# Fitting a minibinder to a bacterial CENP-V/GFA domain protein

The binder covers a largely nonpolar patch on its target, a bacterial CENP-V/GFA domain-containing protein. The patch takes in a short helix rich in alanine and phenylalanine, a proline-containing loop and a tryptophan, with acidic residues around the rim. All the structures and outcomes here come from computer predictions, and none from an experiment.

Target sequence: MTCSASCLCGAVTITFAEAPKETGACHCSMCRKWTGGIYLAIPCAAGQATVTGEDNIGTYPSSDWAERTFCKTCGSSLFYRLTAPGPHQGDMFIGMGLLDDPNGVKLTEEVFVDEKPDGYAFAGNTKKMTGAEVFAQFAPGDATGA

Starting minibinder, 91 residues: GEKRRLAREIKKEYLAVMKNVETDPKAAKENFNRMYAIANEILAGMEPSPRVENFRKAADYLYSKYDAASVKGKESVATGMFMMALHNLSQ

Folding the sequences together gives this model.
């Protein structure tokens, strides 16, 4: 089944090829400043989501590697996208809060926990990774050689 | 300045890895070696801390995984090194 997301005003919509089941929280400072809060992201490999309303999308090149986007009309933060050439080009991290029906999506992971402010925590158990651990995961595993 | 220079230099080497990894693996390895050196230069310029040491260990780990990886694995390792370096420059 497909799943839909939209910005606050509806000018930008995102359709997922498959309904997302899991979300991860990113605690890094860039995501905090971009959204004004905790960024709960749905990772989506290039081609697994269709974006419409692109003329209404503003883009900030947050690094030489990636852009962070927002709706020009309503300001909704939309997604972080990897833009540089390579195996991850076009991978998106789409805001979970944009889902038209966000129920059934479980928070399973927190990343950049070494950058999390000390004043809050999620209830429940998650897989936690520091920024260093996130980057180390780009190394291939034994079975895949990837 | 210095941050902009380092970002430009590591980006150049990263793009060269992507260009060379399949067709000229010796050149790609030399590009990746230079990326590793630049990543370590960035970390050496940061105030010492357990967090910075964890990034140094991650750089060493990525470096150790490059030679045995497939073409796609080499690209992924280089991507991780590049992204980690830029992340630390933004700190």
């Amino acid at each position: 089944m497909t799943c839909s997301a939209s910005c606050l005003c509806g000018a930008v919509t995102i359709t997922f090829a498959e309904a997302p089941k899991e979300t991860g929280a990113c605690h890094c400072s860039m995501c905090r400043k971009w959204t004004g809060g905790i960024y709960l992201a749905i990772p989506c490999a290039a081609g697994q989501a269709t974006v419409t309303g692109e003329d209404n999308i503003g883009t900030y090149p947050s690094s030489d590697w990636a852009e962070r986007t927002f709706c020009k009309t309503c300001g909704s933060s939309l997604f972080y996208r990897l833009t540089a050439p390579g195996p991850h080009q076009g991978d998106m991290f789409i805001g979970m809060g944009l889902l038209d029906d966000p129920n059934g999506v479980k928070l399973t992971e927190e990343v950049f926990v070494d950058e999390k402010p000390d004043g809050y925590a999620f209830a429940g158990n998650t897989k936690k990774m520091t920024g260093a651990e996130v980057f180390a995961q780009f190394a291939p595993g034994d079975a895949t050689g990837a | 300045g210095e941050k902009r220079r380092l970002a430009r230099e590591i980006k150049k080497e990263y793009l060269a890895v992507m260009k060379n990894v399949e067709t000229d693996p010796k050149a790609a390895k030399e590009n990746f070696n230079r990326m590793y050196a630049i990543a370590n230069e960035i970390l050496a310029g940061m105030e010492p801390s357990p967090r910075v040491e964890n990034f140094r260990k991650a750089a060493d780990y990525l470096y150790s995984k490059y030679d045995a990886a497939s073409v796609k694995g080499k690209e992924s390792v280089a991507t991780g090194m590049f992204m980690m370096a830029l992340h630390n420059l933004s700190q």

The binder's third and fourth helices lie against the target stretch from Gly131 to Pro140. The fourth also reaches the target's Trp65 and His88, while the first meets its loop at Pro85. Each mutant is built on the best design so far and compared with it, and every mutation is in the binder.

## Opposite the target's Phe138 and Ala139

Carrying G80M, the modelled complex appears far less stable than the starting one. Gly80, in the binder's fourth helix, only grazes target Phe135 and Phe138. Methionine does rest against Phe138, but binder Leu62 loses target Ala136 and Phe138, and binder Arg51 loses its salt bridge to target Asp114. A new contact between binder Val77 and target Pro140 doesn't compensate. Glycine probably lets the helix sit close, and it stays.

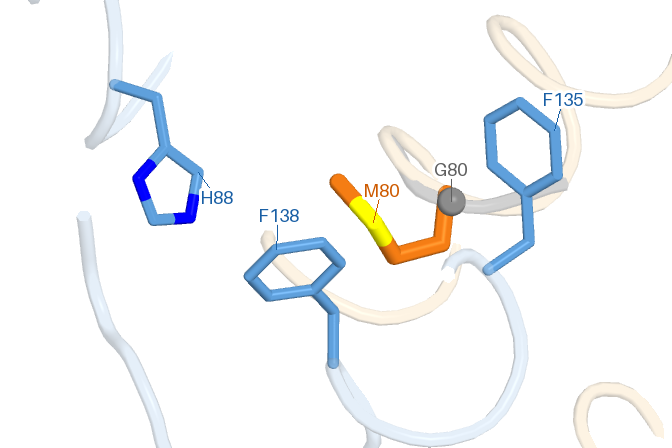
G80M, with the old residue in gray, the new side chain in orange, and target His88, Phe135 and Phe138 in blue. Each close-up shows one of several predicted models, with close polar atoms joined by dashes; the text counts only contacts that most of the models share.

With V77W in place, the binder is predicted to underperform the starting design badly. Val77, a turn earlier on the same helix, sits against target Ala139. Tryptophan touches both Ala139 and Phe138, and binder His87 picks up target Trp65, but the binder's Tyr61, Leu62 and Lys65 all lose Ala139. The bulky ring seems to wedge the third helix away, so valine is kept.

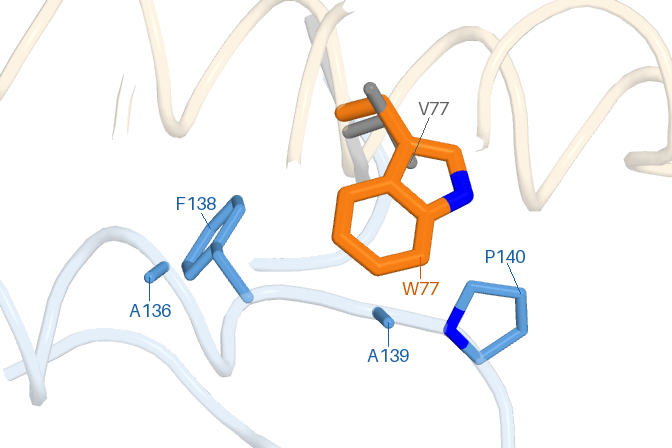
V77W beside target Ala136, Phe138, Ala139 and Pro140.

## Around the rim

Introduced into the binder, K11R leaves the predicted affinity about where it was. Lysine and arginine alike just brush target Asp64 from the first helix. Opposite charges can attract, but neither side chain forms a salt bridge here, which may be why the swap matters so little. It isn't carried forward.

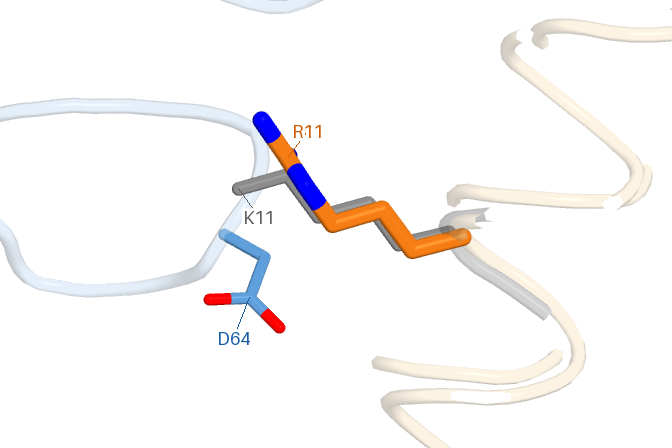
K11R near target Asp64.

What E75R does, basically, is boost predicted binding, and this mutant becomes the best design so far. Position 75, early in the fourth helix, leans on target Pro87 before and after, so the contacts don't explain the gain. The target has an excess of acidic residues, and shedding a negative charge could plausibly help.

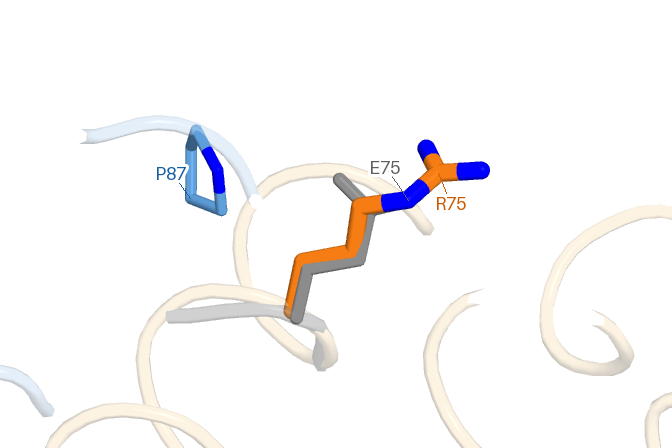
E75R against target Pro87.

Carrying Y61K, the binder is expected to be about as strong as the best design so far. In the third helix, Tyr61 covers target Ala136 and Ala139 and hydrogen-bonds to Asp142. Lysine keeps Ala139, gives up Ala136 and makes a salt bridge with Asp142. That looks like an even trade of packing for charge pairing, and tyrosine stays.

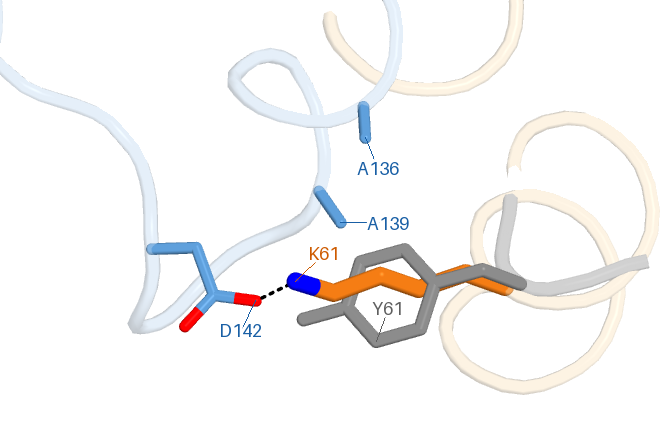
Y61K with target Ala136, Ala139 and Asp142.

## The target loop from Ala84 to His88

With T79R, the complex is computed to be much less stable than that of the best design so far. Thr79, in the fourth helix, nestles against target Phe138. Arginine keeps that contact and adds Pro87, so contacts alone don't account for the drop. A long, charged side chain may be costly to fit between the target's loop and helix, where it would have to shed water. Threonine is retained.

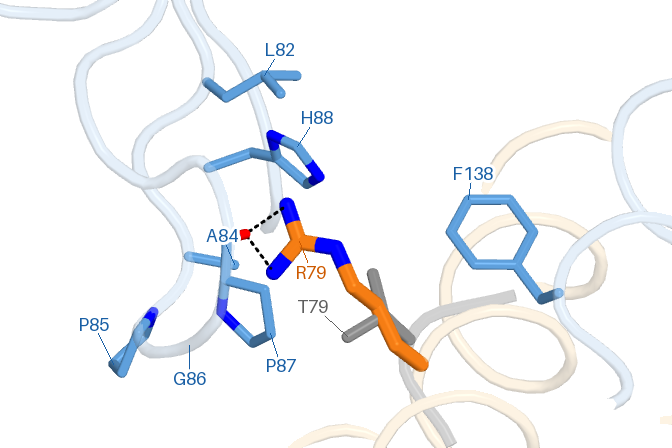
T79R among target Leu82, Ala84, Pro85, Gly86, Pro87, His88 and Phe138.

With R75Q in place, the binder is predicted to outbind the best design so far, and glutamine is carried forward. It lies against target Pro87 just as arginine does, while binder Thr79 regains a contact with target His88 that it has in the starting design. Since glutamine beats arginine, which beats glutamate, positive charge can't be the whole story. A neutral, polar side chain may simply sit more comfortably beside this loop.

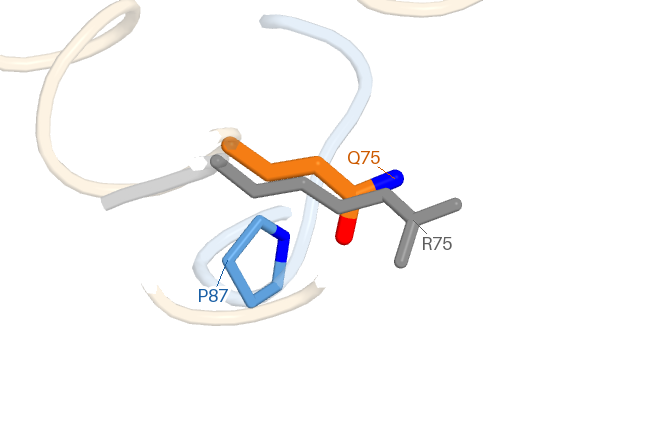
R75Q next to target Pro87.

Introduced into the binder, Y14K severely compromises the computed affinity. From the first helix, Tyr14 contacts target Ala84 and hydrogen-bonds to the backbone of Pro85, whereas lysine finds no lasting partner. The binder's Leu15 and Met18 also let go of target Pro85, and its Gln75 leaves target Pro87, although binder Arg51 gains some packing against target Asp114. The rigid ring and its hydroxyl probably hold this whole edge in position. Tyrosine stays.

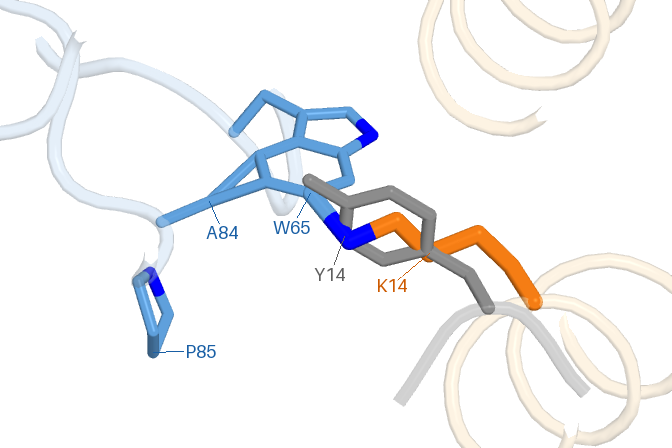
Y14K with target Trp65, Ala84 and Pro85.

## Along the binder's fourth helix

What S90Q does is leave predicted binding essentially as it was. Ser90, near the binder's C-terminus, hardly reaches target Met30, and the longer glutamine settles against it. A contact this peripheral may only just repay the cost of ordering a flexible side chain. Serine is kept.

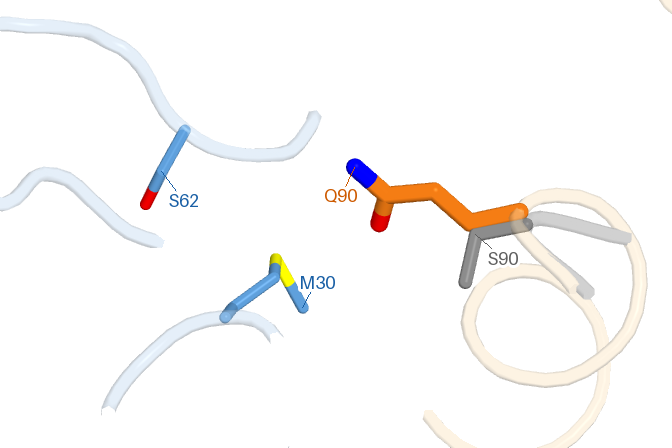
S90Q near target Met30 and Ser62.

Carrying F82H, the binder is expected to be far weaker than the best design so far. Phe82 presses against target Trp65, while histidine keeps no consistent contact with the target. Histidine is aromatic too, but it is smaller and more polar, and probably a poor substitute for a hydrophobic ring next to the indole. The mutation is dropped.

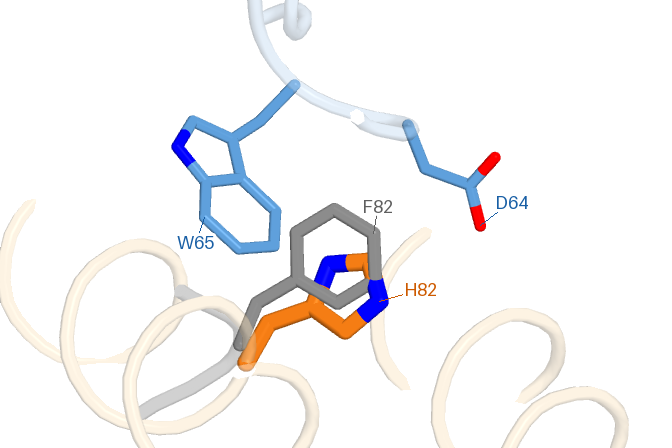
F82H beside target Asp64 and Trp65.

Carrying V77A, the modelled complex appears far less stable than that of the best design so far. Valine touches target Ala139, but the alanine mutant can't be placed on the target reliably, so its contacts are unknown. With tryptophan also faring badly, the likely reading is that this spot has a narrow size preference and alanine underfills it. Val77 remains.

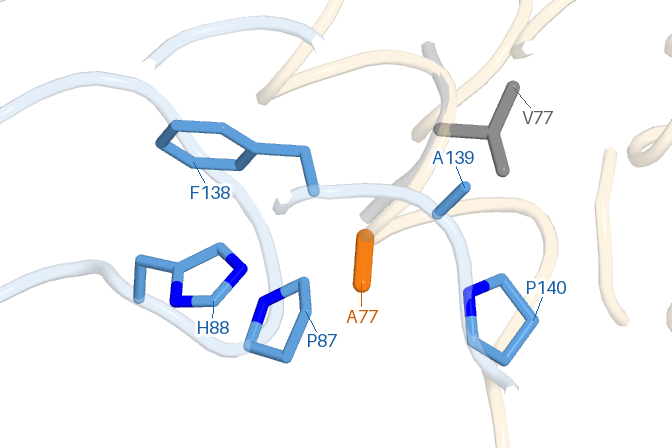
V77A, overlaid on the earlier design's pose, with target Pro87, His88, Phe138, Ala139 and Pro140.

With L86G in place, the binder is predicted to hold the target more tightly, making this mutant the best design so far. Leu86 lies against target Asp64 and Trp65, whereas glycine only skims Trp65. The contacts offer no clear explanation, and glycine usually destabilizes a helix. One possibility is that leucine crowds the target's loop or shields its aspartate from water.

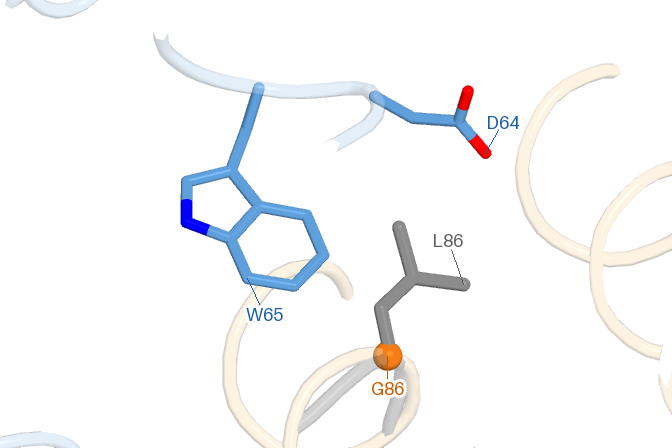
L86G opposite target Asp64 and Trp65.

## The flanking helices and the C-terminal edge

Introduced into the binder, K57E gives a predicted affinity that is roughly conserved. Position 57 is in the third helix, but neither lysine nor glutamate engages the target in any sustained way. That is presumably why even a charge reversal makes so little difference. Lysine stays.

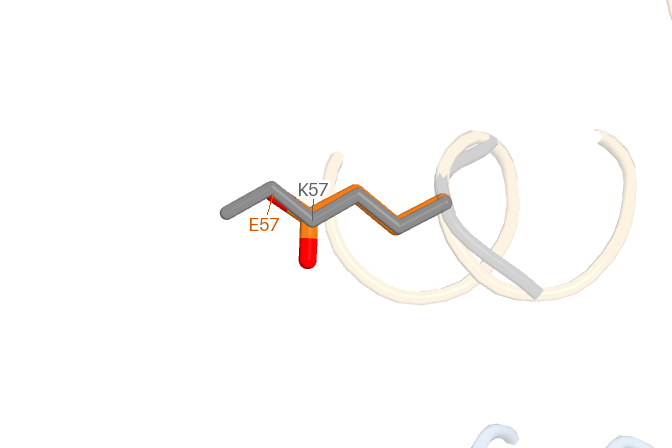
K57E, with no target residue close enough to be drawn.

What M18W does, in the prediction, is sharply reduce binding. Met18, in the first helix, rests on target Pro85. Tryptophan spreads over Pro85, Gly86 and Pro87 and hydrogen-bonds to the Pro85 backbone. Meanwhile, binder Gln75 loses target Pro87, and binder Ser76 loses both its hydrogen bond and its packing with target His88. The ring seems to win its contacts at the fourth helix's expense, and methionine is kept.

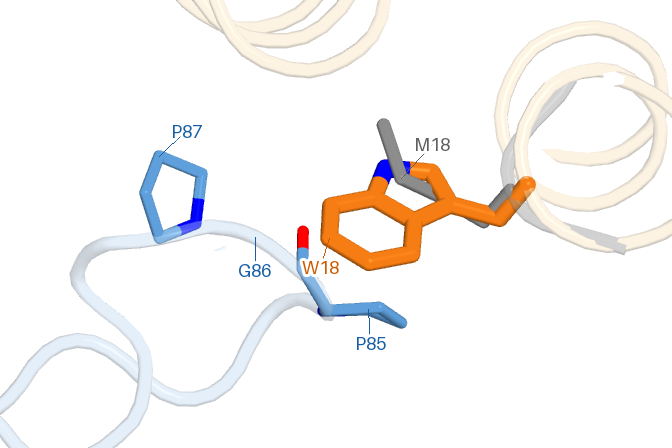
M18W against target Pro85, Gly86 and Pro87.

Carrying F55Y, the binder is expected to bind much like the best design so far. Either ring, projecting from the third helix, covers target Gly131, Ala132 and Phe135. The flat aromatic face probably does the work, with the added hydroxyl tolerated but finding no hydrogen-bond partner on the target. Phenylalanine stays.

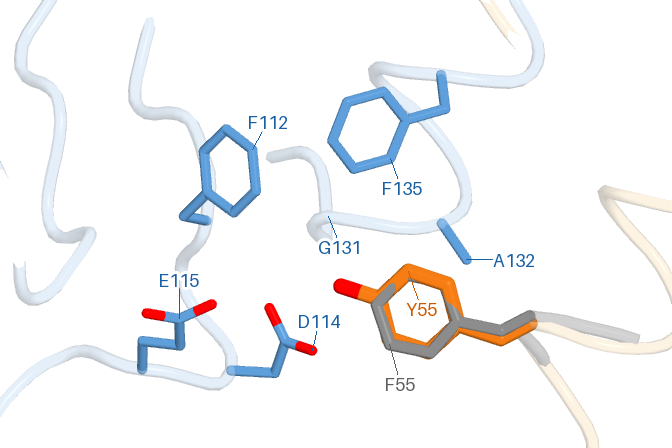
F55Y with target Phe112, Asp114, Glu115, Gly131, Ala132 and Phe135.

With S90Q, now in a binder that has Gly86, the modelled complex appears about as stable as that of the best design so far. Glutamine again turns serine's glancing touch on target Met30 into a fuller contact, and this time it also hydrogen-bonds to the backbone of target Ser62. At an exposed edge, such a bond may be worth little more than the one to water that it replaces. The mutation isn't kept.

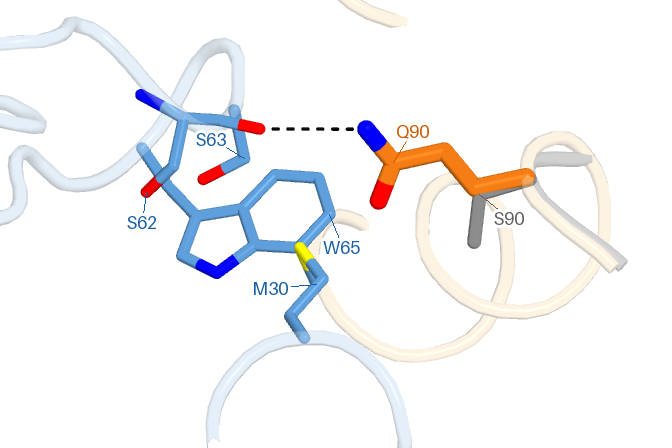
S90Q with target Met30, Ser62, Ser63 and Trp65.

## The interface as a whole

The best design overall differs from the start by E75Q, reached by way of arginine, and L86G. It is predicted to bind far better than the starting design, and its interface is modelled with confidence.

Final sequence: GEKRRLAREIKKEYLAVMKNVETDPKAAKENFNRMYAIANEILAGMEPSPRVENFRKAADYLYSKYDAASVKGKQSVATGMFMMAGHNLSQ

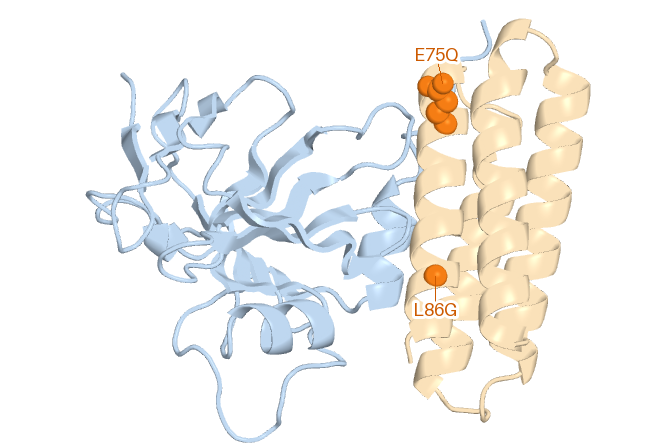
The whole final complex, with the target in pale blue, the binder in pale orange and the changed residues, Gln75 and Gly86, as orange spheres.

The predictions favor a closely fitted hydrophobic center. The binder's Phe55, Ala58, Leu62, Val77, Met83 and Met84 cover the target from Gly131 to Ala139, and its Phe82 and Met83 meet target Trp65. Among the binder positions varied, 82 prefers phenylalanine to histidine, 55 accepts phenylalanine or tyrosine, and 77 prefers valine to both alanine and tryptophan. Positions 79 and 80 do better with compact threonine and glycine than with the long replacements tried.

At the target's proline loop, the predictions favor a binder with tyrosine at 14, methionine over tryptophan at 18, and neutral glutamine at 75. Beside target Asp64 and Trp65, they favor glycine over leucine at binder position 86. Polar links complete the modelled interface, though no mutant tests them directly: binder Ser76 to target His88 and the Phe138 backbone, binder Arg51 to target Asp114 and Glu115, and binder His87 to target Glu115.

Binder positions 11, 57, 61 and 90 tolerate the polar swaps tried, with no clear predicted gain. What to avoid is losing the aromatic contacts at 14 and 82, trimming Val77, or adding bulk at 18, 77, 79 or 80, even when the larger side chain makes new contacts of its own.